User: The target is small ribosomal subunit protein uS15 from Pseudothermotoga lettingae: MNQEEKKKIIEQFRINEKDTGSAEVQVAILTARIRHLTEHLKAHPKDFHSRRGLMKMVGRRRKLLRYLRKSNPESYKSLIEKLNLRG

The starting binder is a nanobody: QVQLQESGGGLVQPGGSLRLSCAASGFIFDEVMGSWVRQAPGEGREWVSDIIPEVGLIFYADSVKGRFTIARDNVKNTLYLLMDSLKSDDTAVYYCARVTLDDDDDSDELVDHWGQGTQVTVSS

The predicted pose of the binder on its target:
Amino acid sequence: MNQEEKKKIIEQFRINEKDTGSAEVQVAILTARIRHLTEHLKAHPKDFHSRRGLMKMVGRRRKLLRYLRKSNPESYKSLIEKLNLRG
Amino acid sequence: QVQLQESGGGLVQPGGSLRLSCAASGFIFDEVMGSWVRQAPGEGREWVSDIIPEVGLIFYADSVKGRFTIARDNVKNTLYLLMDSLKSDDTAVYYCARVTLDDDDDSDELVDHWGQGTQVTVSS
């Protein structure tokens, strides 16, 4: 994922103008990276290092989503809907 | 406590079919990568198939692609390996495995839990 794509995601999902690292923004960035790596692995199924990276990102996203669900359930529900995720 | 228990192995003729099951306790398969790995007598472990439900990915080794199907049943919390068109070189102990990598571990070892294994024997 390039810097231009990352900036667009931050702008779309930030909770205020100063937000560059909230759980919401981090989940959005991870989801984009997970989706890009998922497409890569469909074409390159023997890339075991990328499989490991995918699993680490999935695990990290799951932790952040659990945190959001407890700390801000309304933001969590909105984020899940925006990203088309299944919680 | 995480536990994995395989079943469904047995003796089958070439061209036959088997369904292996892996019952899980202490976790939900929907939250992890599930894997099947096999070990033939005198050989190292050979990866067979992976399923990553959260992102909808399924992978197969070339040696089983088109013949084996990995699946999960979320209600029963069970991972399956449906094996069709079995050949003698599919003879092995089949292990169910769980992979959860959430840490800064640089190890190439992906499996954090193994089942006890179930024997599959394909003979004429």

Where do they meet?

Model: The site is mostly helical and rich in positive charge, including target Arg51, Arg52, Lys56, Arg61, Arg62, Lys63 and Arg66, with nonpolar surface at Leu41, Met55 and Val58. The nanobody reaches it with all three CDR loops and part of its framework. Numbering is sequential along each chain and follows no antibody scheme. Every structure here is a computed model, and every binding outcome is a prediction drawn from such models.

User: What does binder Asp30 to Glu do?

Model: Predicted affinity stays about the same. This CDR1 residue only grazes target Arg62, and lengthening the acid by a methylene brings no firmer contact. The starting sequence remains the working design.

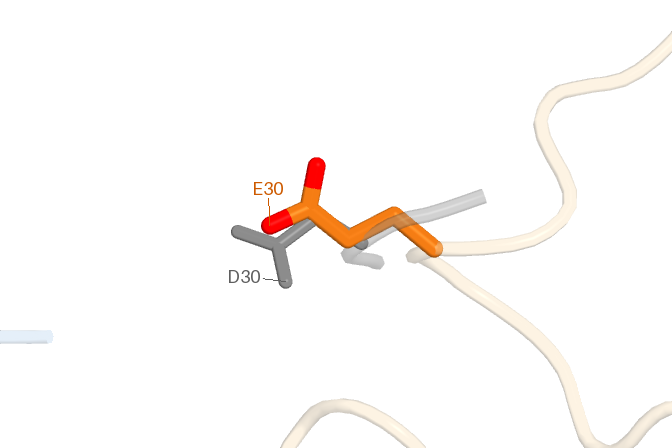
Binder Asp30 to Glu, with the old side chain gray and the new one orange; target residues, blue in close-ups, are too distant to appear here. The close-ups each come from a single predicted structure, whose polar contacts are dashed; a bond that most other predictions lack is treated as absent in the text.

User: What about Asp102 to Trp in CDR3?

Model: There is little change in predicted affinity. The aspartate rests against target Lys63 and forms a salt bridge with it, whereas tryptophan lies against target Arg52 and Lys56. An aromatic ring can sit well along long basic side chains, which may offset the lost charge pair. The edit is not kept.

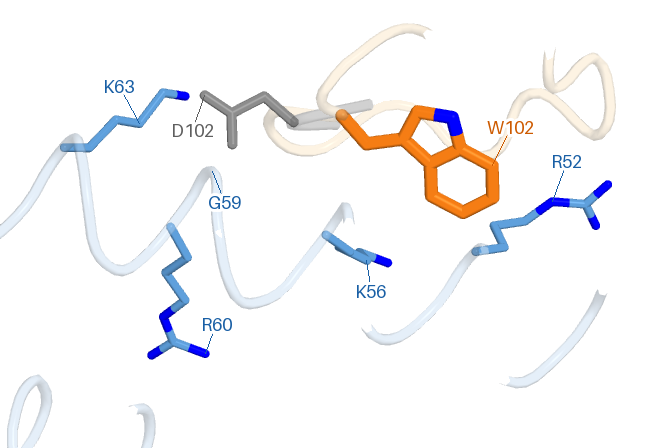
Binder Asp102 to Trp, with target Arg52, Lys56, Gly59, Arg60 and Lys63.

User: And Asp108 to Glu, in the same loop?

Model: Predicted affinity holds level. Asp108 brushes target Arg52, while the glutamate finds no lasting partner. Elsewhere, binder Leu101 gains contact with target Gly59, but the exchange appears to amount to little, and Asp108 stays.

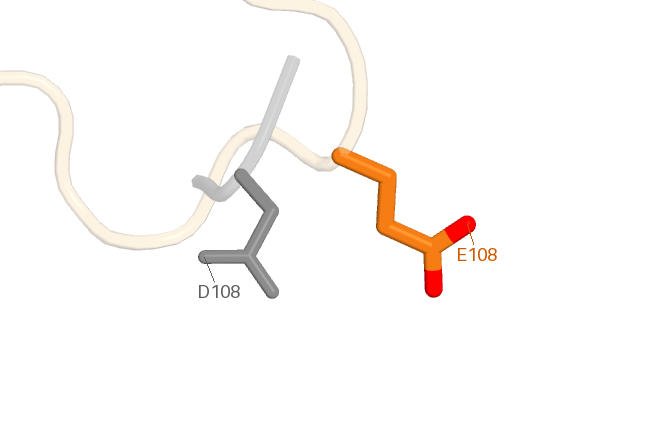
Binder Asp108 to Glu, with the old binder overlaid on the new pose and no target residue near enough to draw.

User: What happens with binder Glu54 to Gly?

Model: Predicted affinity decreases. In CDR2, Glu54 lays its side chain against target Val58 and forms salt bridges with target Arg61 and Arg62. Glycine has no side chain for either job and also loosens the backbone, so either effect could contribute. The variant has no reliably modeled pose, which leaves its new contacts unknown. Glu54 is retained.

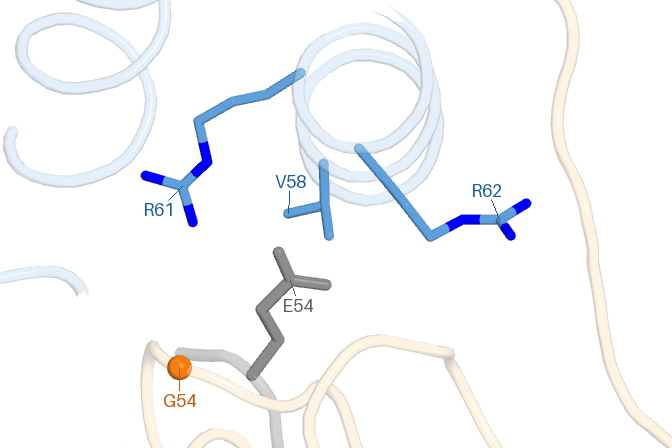
Binder Glu54 to Gly, with target Val58, Arg61 and Arg62.

User: How does Glu31 to Asp in CDR1 fare?

Model: It leaves predicted affinity essentially unchanged. Both residues lie against target Arg62 and make a backbone hydrogen bond to it. Aspartate adds a salt bridge to that arginine, yet brings no clear benefit, perhaps because pairing charges costs them some of their contact with water. The edit is set aside.

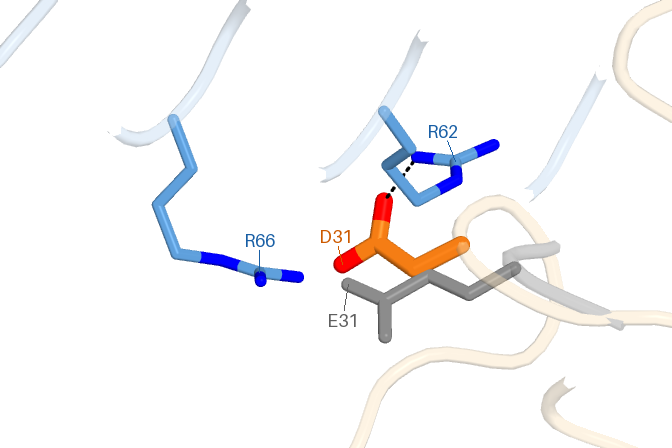
Binder Glu31 to Asp, with target Arg62 and Arg66.

User: What does reversing a charge in CDR3, Asp106 to Lys, do?

Model: Predicted affinity is about the same. Neither side chain keeps a stable contact with the target, which probably explains why a positive charge is tolerated despite the basic site. The working design is still the starting sequence.

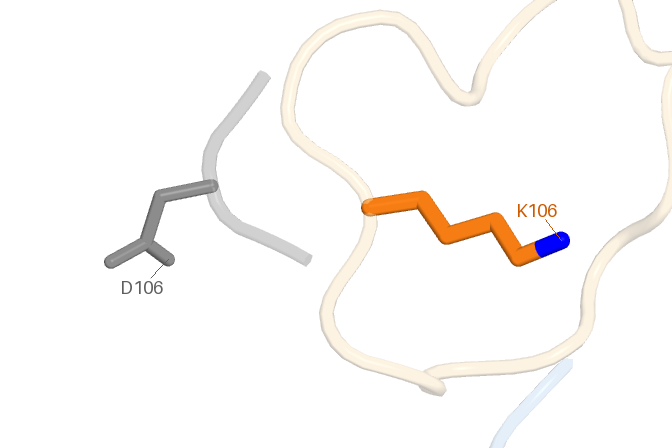
Binder Asp106 to Lys, with the old binder superimposed on the new pose and no target residue within drawing range.

User: And Asp112 to Tyr, also in CDR3?

Model: Predicted affinity increases by a large margin, and this variant becomes the working design. Asp112 has no persistent target contact, and the tyrosine only skims target Met55. More happens in CDR1: binder Val32 now sits against target Met55 and Val58, and binder Asp30 gains a salt bridge to target Arg66. Meanwhile, binder Glu31 loses its packing against target Arg62, and binder Asp102 its salt bridge to target Lys63.

An aromatic ring is a more natural neighbor for methionine than a carboxylate is, but so light a touch hardly explains the size of the gain. The tyrosine may act indirectly, changing how the loops settle onto the nonpolar patch.

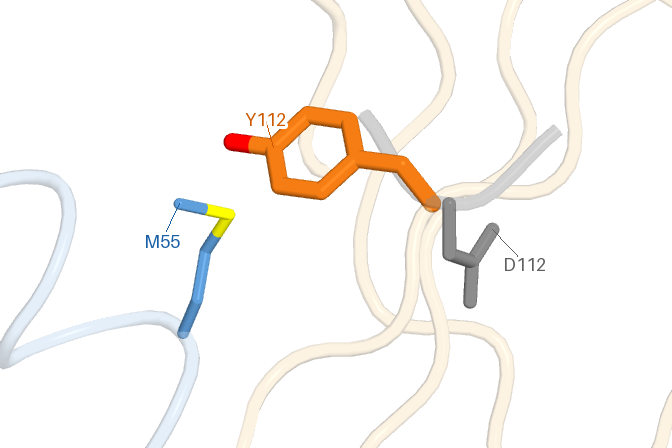
Binder Asp112 to Tyr, with target Met55.

User: With Tyr112 in place, what does binder Ser107 to Thr do?

Model: Predicted affinity barely moves. In the working design this CDR3 serine has no steady partner on the target, and neither does threonine, so the added methyl group seems to have nothing to act on. Ser107 stays.

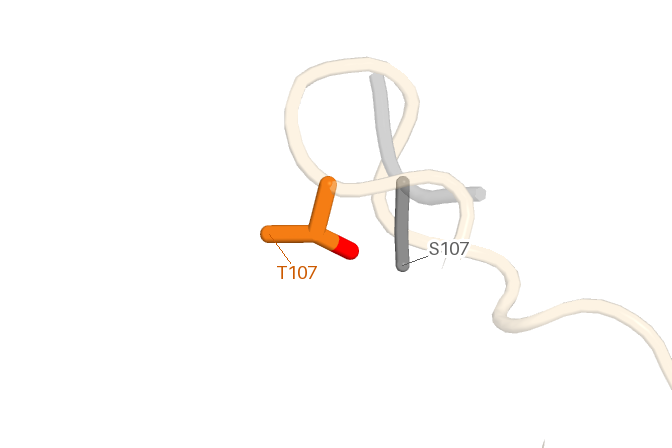
Binder Ser107 to Thr, with no target residue close enough to show.

User: What about binder Asp30 to Glu on this background?

Model: The variant is roughly level in predicted affinity. The salt bridge from Asp30 to target Arg66 disappears, and glutamate makes no lasting contact in its place. Binder Val32 also leaves target Met55 and Val58, but binder Ile52 gains contact with target Leu54 and Met55, and binder Val99 with Met55. The new nonpolar contacts may balance the losses. The edit is not carried forward.

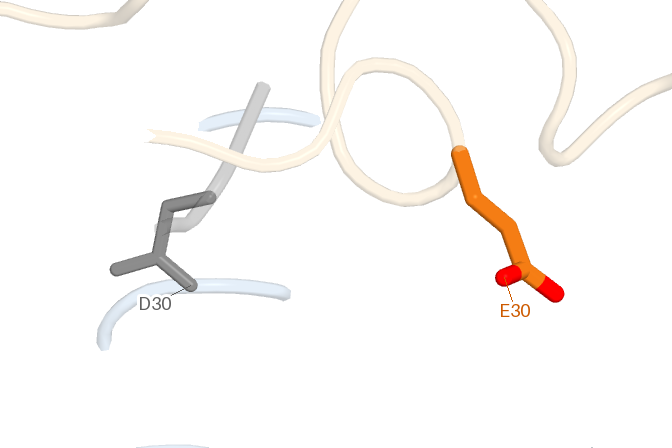
Binder Asp30 to Glu, with the old binder overlaid on the new pose and no target residue near enough to appear.

User: And binder Val32 to Ile?

Model: No clear change in predicted affinity follows. Valine touches target Met55 and Val58, while isoleucine keeps only Met55, and binder Leu101 loses contact with target Lys56. The position appears to accept a slightly larger nonpolar side chain without profiting from it, so Val32 remains.

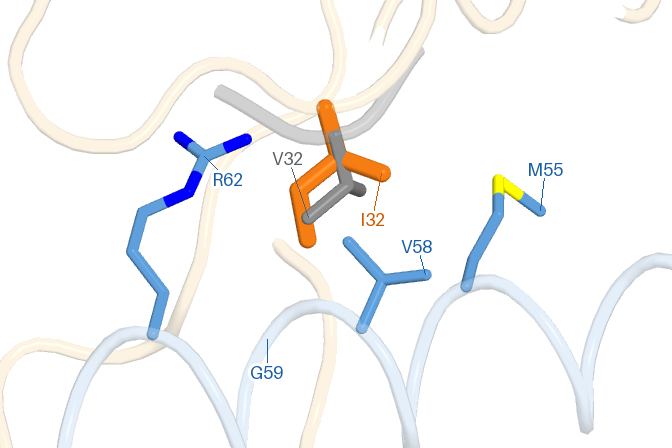
Binder Val32 to Ile, with target Met55, Val58, Gly59 and Arg62.

User: What does binder Glu54 to Asn give?

Model: It decreases predicted affinity. Asparagine still rests on target Val58 and forms a hydrogen bond to target Arg61, but the salt bridges to Arg61 and Arg62 are gone. Since the nonpolar contact survives, the glutamate's charge and reach are probably what is missed. The working design keeps Glu54.

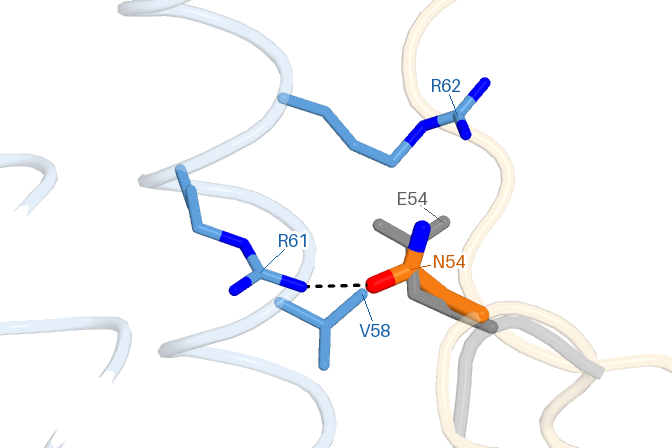
Binder Glu54 to Asn, with target Val58, Arg61 and Arg62.

User: How about Leu110 to Phe in CDR3?

Model: Predicted affinity is much as before. Both side chains lie against target Arg52, Met55 and Lys56. Methionine and the hydrocarbon stems of basic residues can suit either an aliphatic or an aromatic partner, and the ring reaches no new residue. Leu110 stays.

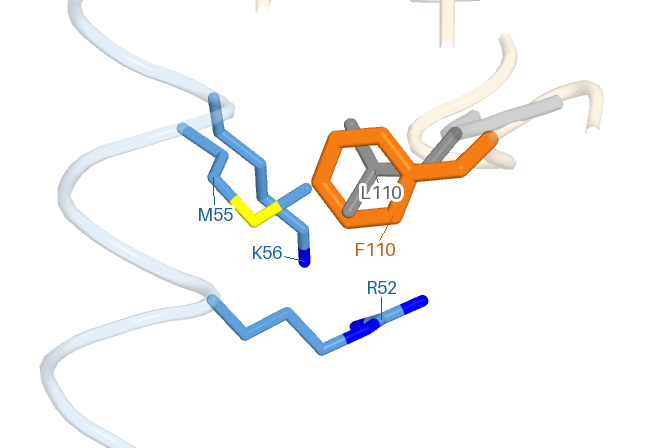
Binder Leu110 to Phe, with target Arg52, Met55 and Lys56.

User: What happens with Phe59 to Ala in CDR2?

Model: Predicted affinity increases, and the working design now carries Ala59 along with Tyr112. Phenylalanine presses against target Pro45 and Arg51, whereas alanine just brushes Pro45. Other binder residues take up those partners, with framework Trp47 meeting Pro45 and CDR1 Met33 meeting Arg51. Binder Asp30 also gains a salt bridge to target Arg62.

Some contacts go: binder Val32 with target Val58, binder Leu101 with target Lys56, and the salt bridge from binder Asp62 to target Lys46. One reading is that the bulky ring, despite its own contacts, keeps its neighbors from a better fit.

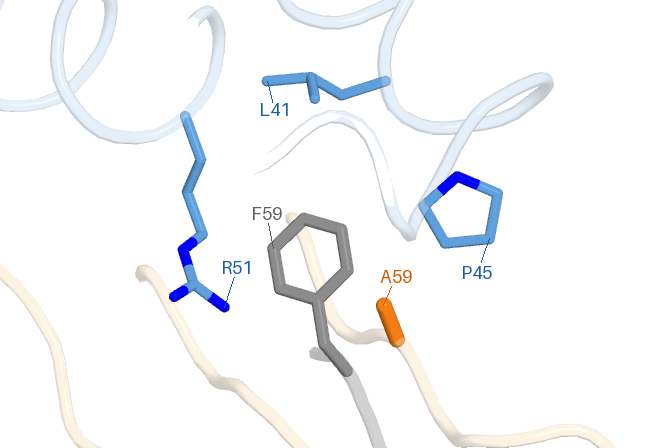
Binder Phe59 to Ala, with target Leu41, Pro45 and Arg51.

User: What does binder Glu54 to Asn do with Ala59 present?

Model: Predicted affinity decreases sharply. The salt bridges to target Arg61 and Arg62 are lost, and here asparagine makes only glancing contact with target Val58 and Arg61. Binder Asp30 also loses its bridges to target Arg62 and Arg66, while binder Glu31 trades its backbone hydrogen bond to Arg62 for a salt bridge. New contacts from binder Ile52 to target Met55 and binder Leu101 to target Lys56 do not make up the difference. Glu54, which is retained, may help hold CDR1 in position as well.

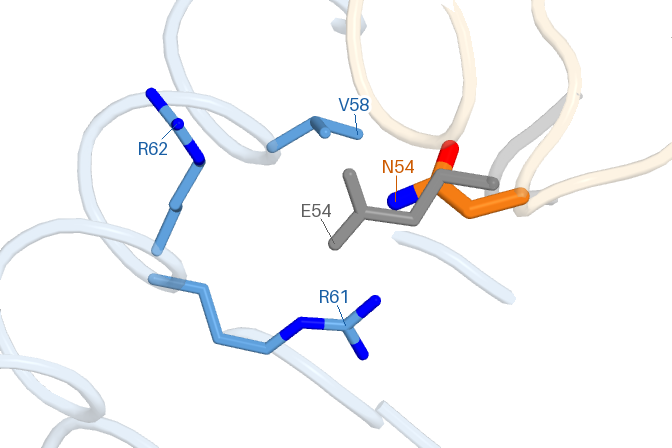
Binder Glu54 to Asn, shown beside target Val58, Arg61 and Arg62.

User: And binder Val32 to Glu?

Model: This brings a large decrease in predicted affinity. Valine lies against target Met55, but glutamate has no stable contact. Binder Asp30 loses its bridges to target Arg62 and Arg66, and binder Met33 leaves target Arg51. In return, binder Asp62 pairs with target Lys46, and binder Leu101 meets target Lys56 and Arg60.

Given that isoleucine is tolerated on the earlier background, the likely problem is a charge facing a nonpolar patch, however basic the surroundings. Val32 stays.

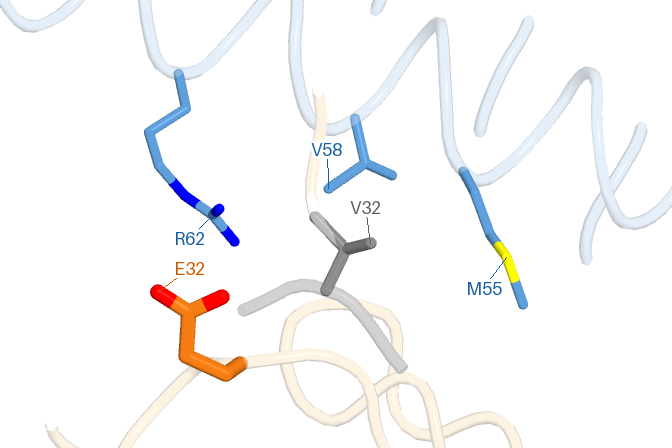
Binder Val32 to Glu, with target Met55, Val58 and Arg62.

User: What about its neighbor, binder Met33 to Ile?

Model: Predicted affinity decreases steeply. Methionine spans target Arg51 and Met55, while isoleucine reaches only Met55. Binder Val32 comes away from Met55, and binder Asp30 loses its bridges to target Arg62 and Arg66. Binder Ile52, Asp62 and Leu101 gain contacts with target Met55, Lys46 and Lys56, respectively, without compensating. Isoleucine is shorter and branches near the backbone, so methionine's length and flexibility probably matter. The edit is dropped.

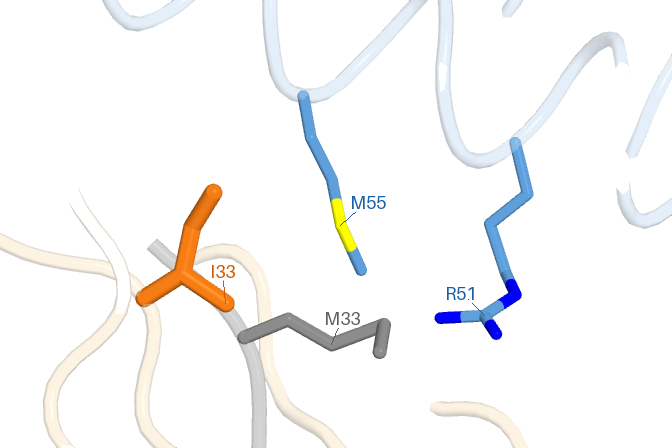
Binder Met33 to Ile, with target Arg51 and Met55.

User: What does binder Asp108 to Thr do?

Model: Predicted affinity is practically unchanged. Asp108 now rests against target Lys56 without a salt bridge, and threonine touches both Lys56 and target Arg60. The charge at this CDR3 position seems dispensable, but the added contact brings no clear gain, and the edit is not kept.

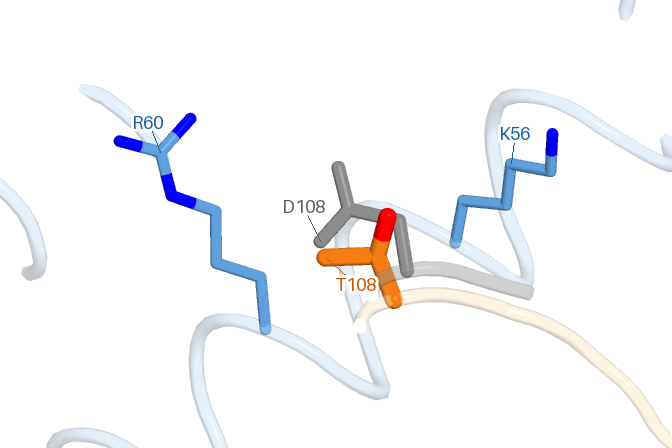
Binder Asp108 to Thr, with target Lys56 and Arg60.

User: Which design is best overall?

Model: It is the one carrying Phe59 to Ala and Asp112 to Tyr. Its predicted affinity is far above that of the start, though confidence in its modeled interface is only moderate.

Its sequence is: QVQLQESGGGLVQPGGSLRLSCAASGFIFDEVMGSWVRQAPGEGREWVSDIIPEVGLIAYADSVKGRFTIARDNVKNTLYLLMDSLKSDDTAVYYCARVTLDDDDDSDELVYHWGQGTQVTVSS

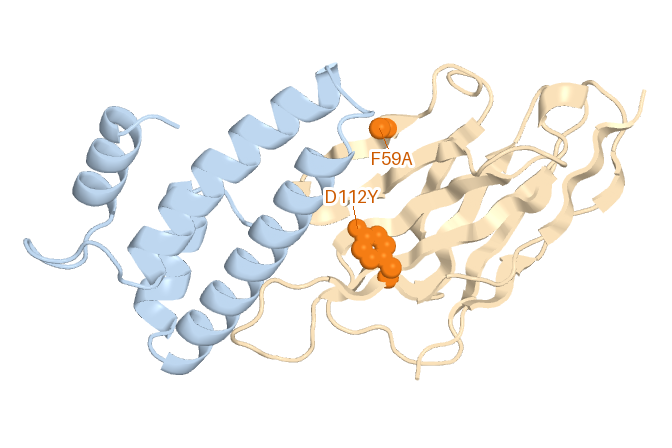
The whole final complex, with the target pale blue, the binder pale orange, and the side chains of binder Ala59 and Tyr112 as orange spheres.

User: What does this target want from a binder?

Model: The predictions favor well-placed acids beside a nonpolar center. The clearest case is binder Glu54, paired with target Arg61 and Arg62. Binder Asp50 and Glu109 pair with target Arg51 and Arg52, respectively, though no variant tests them. Binder Asp30 bridges to target Arg62 and Arg66, and every large predicted decrease loses those bridges, but always alongside other changes, so their own worth is uncertain.

Around target Met55, the models favor a nonpolar residue at binder position 32, flexible methionine at 33, leucine or phenylalanine at 110, and tyrosine over aspartate at 112. At binder position 59 they prefer small alanine to phenylalanine, with binder Trp47 and Met33 covering target Pro45 and Arg51. The edits at binder positions 102, 106, 107 and 108 make little difference.

The predictions argue against removing the acid at binder position 54, placing one at 32, or swapping the methionine at 33 for a shorter, branched side chain. Even on this basic target, the predicted value of a negative charge depends on where it sits.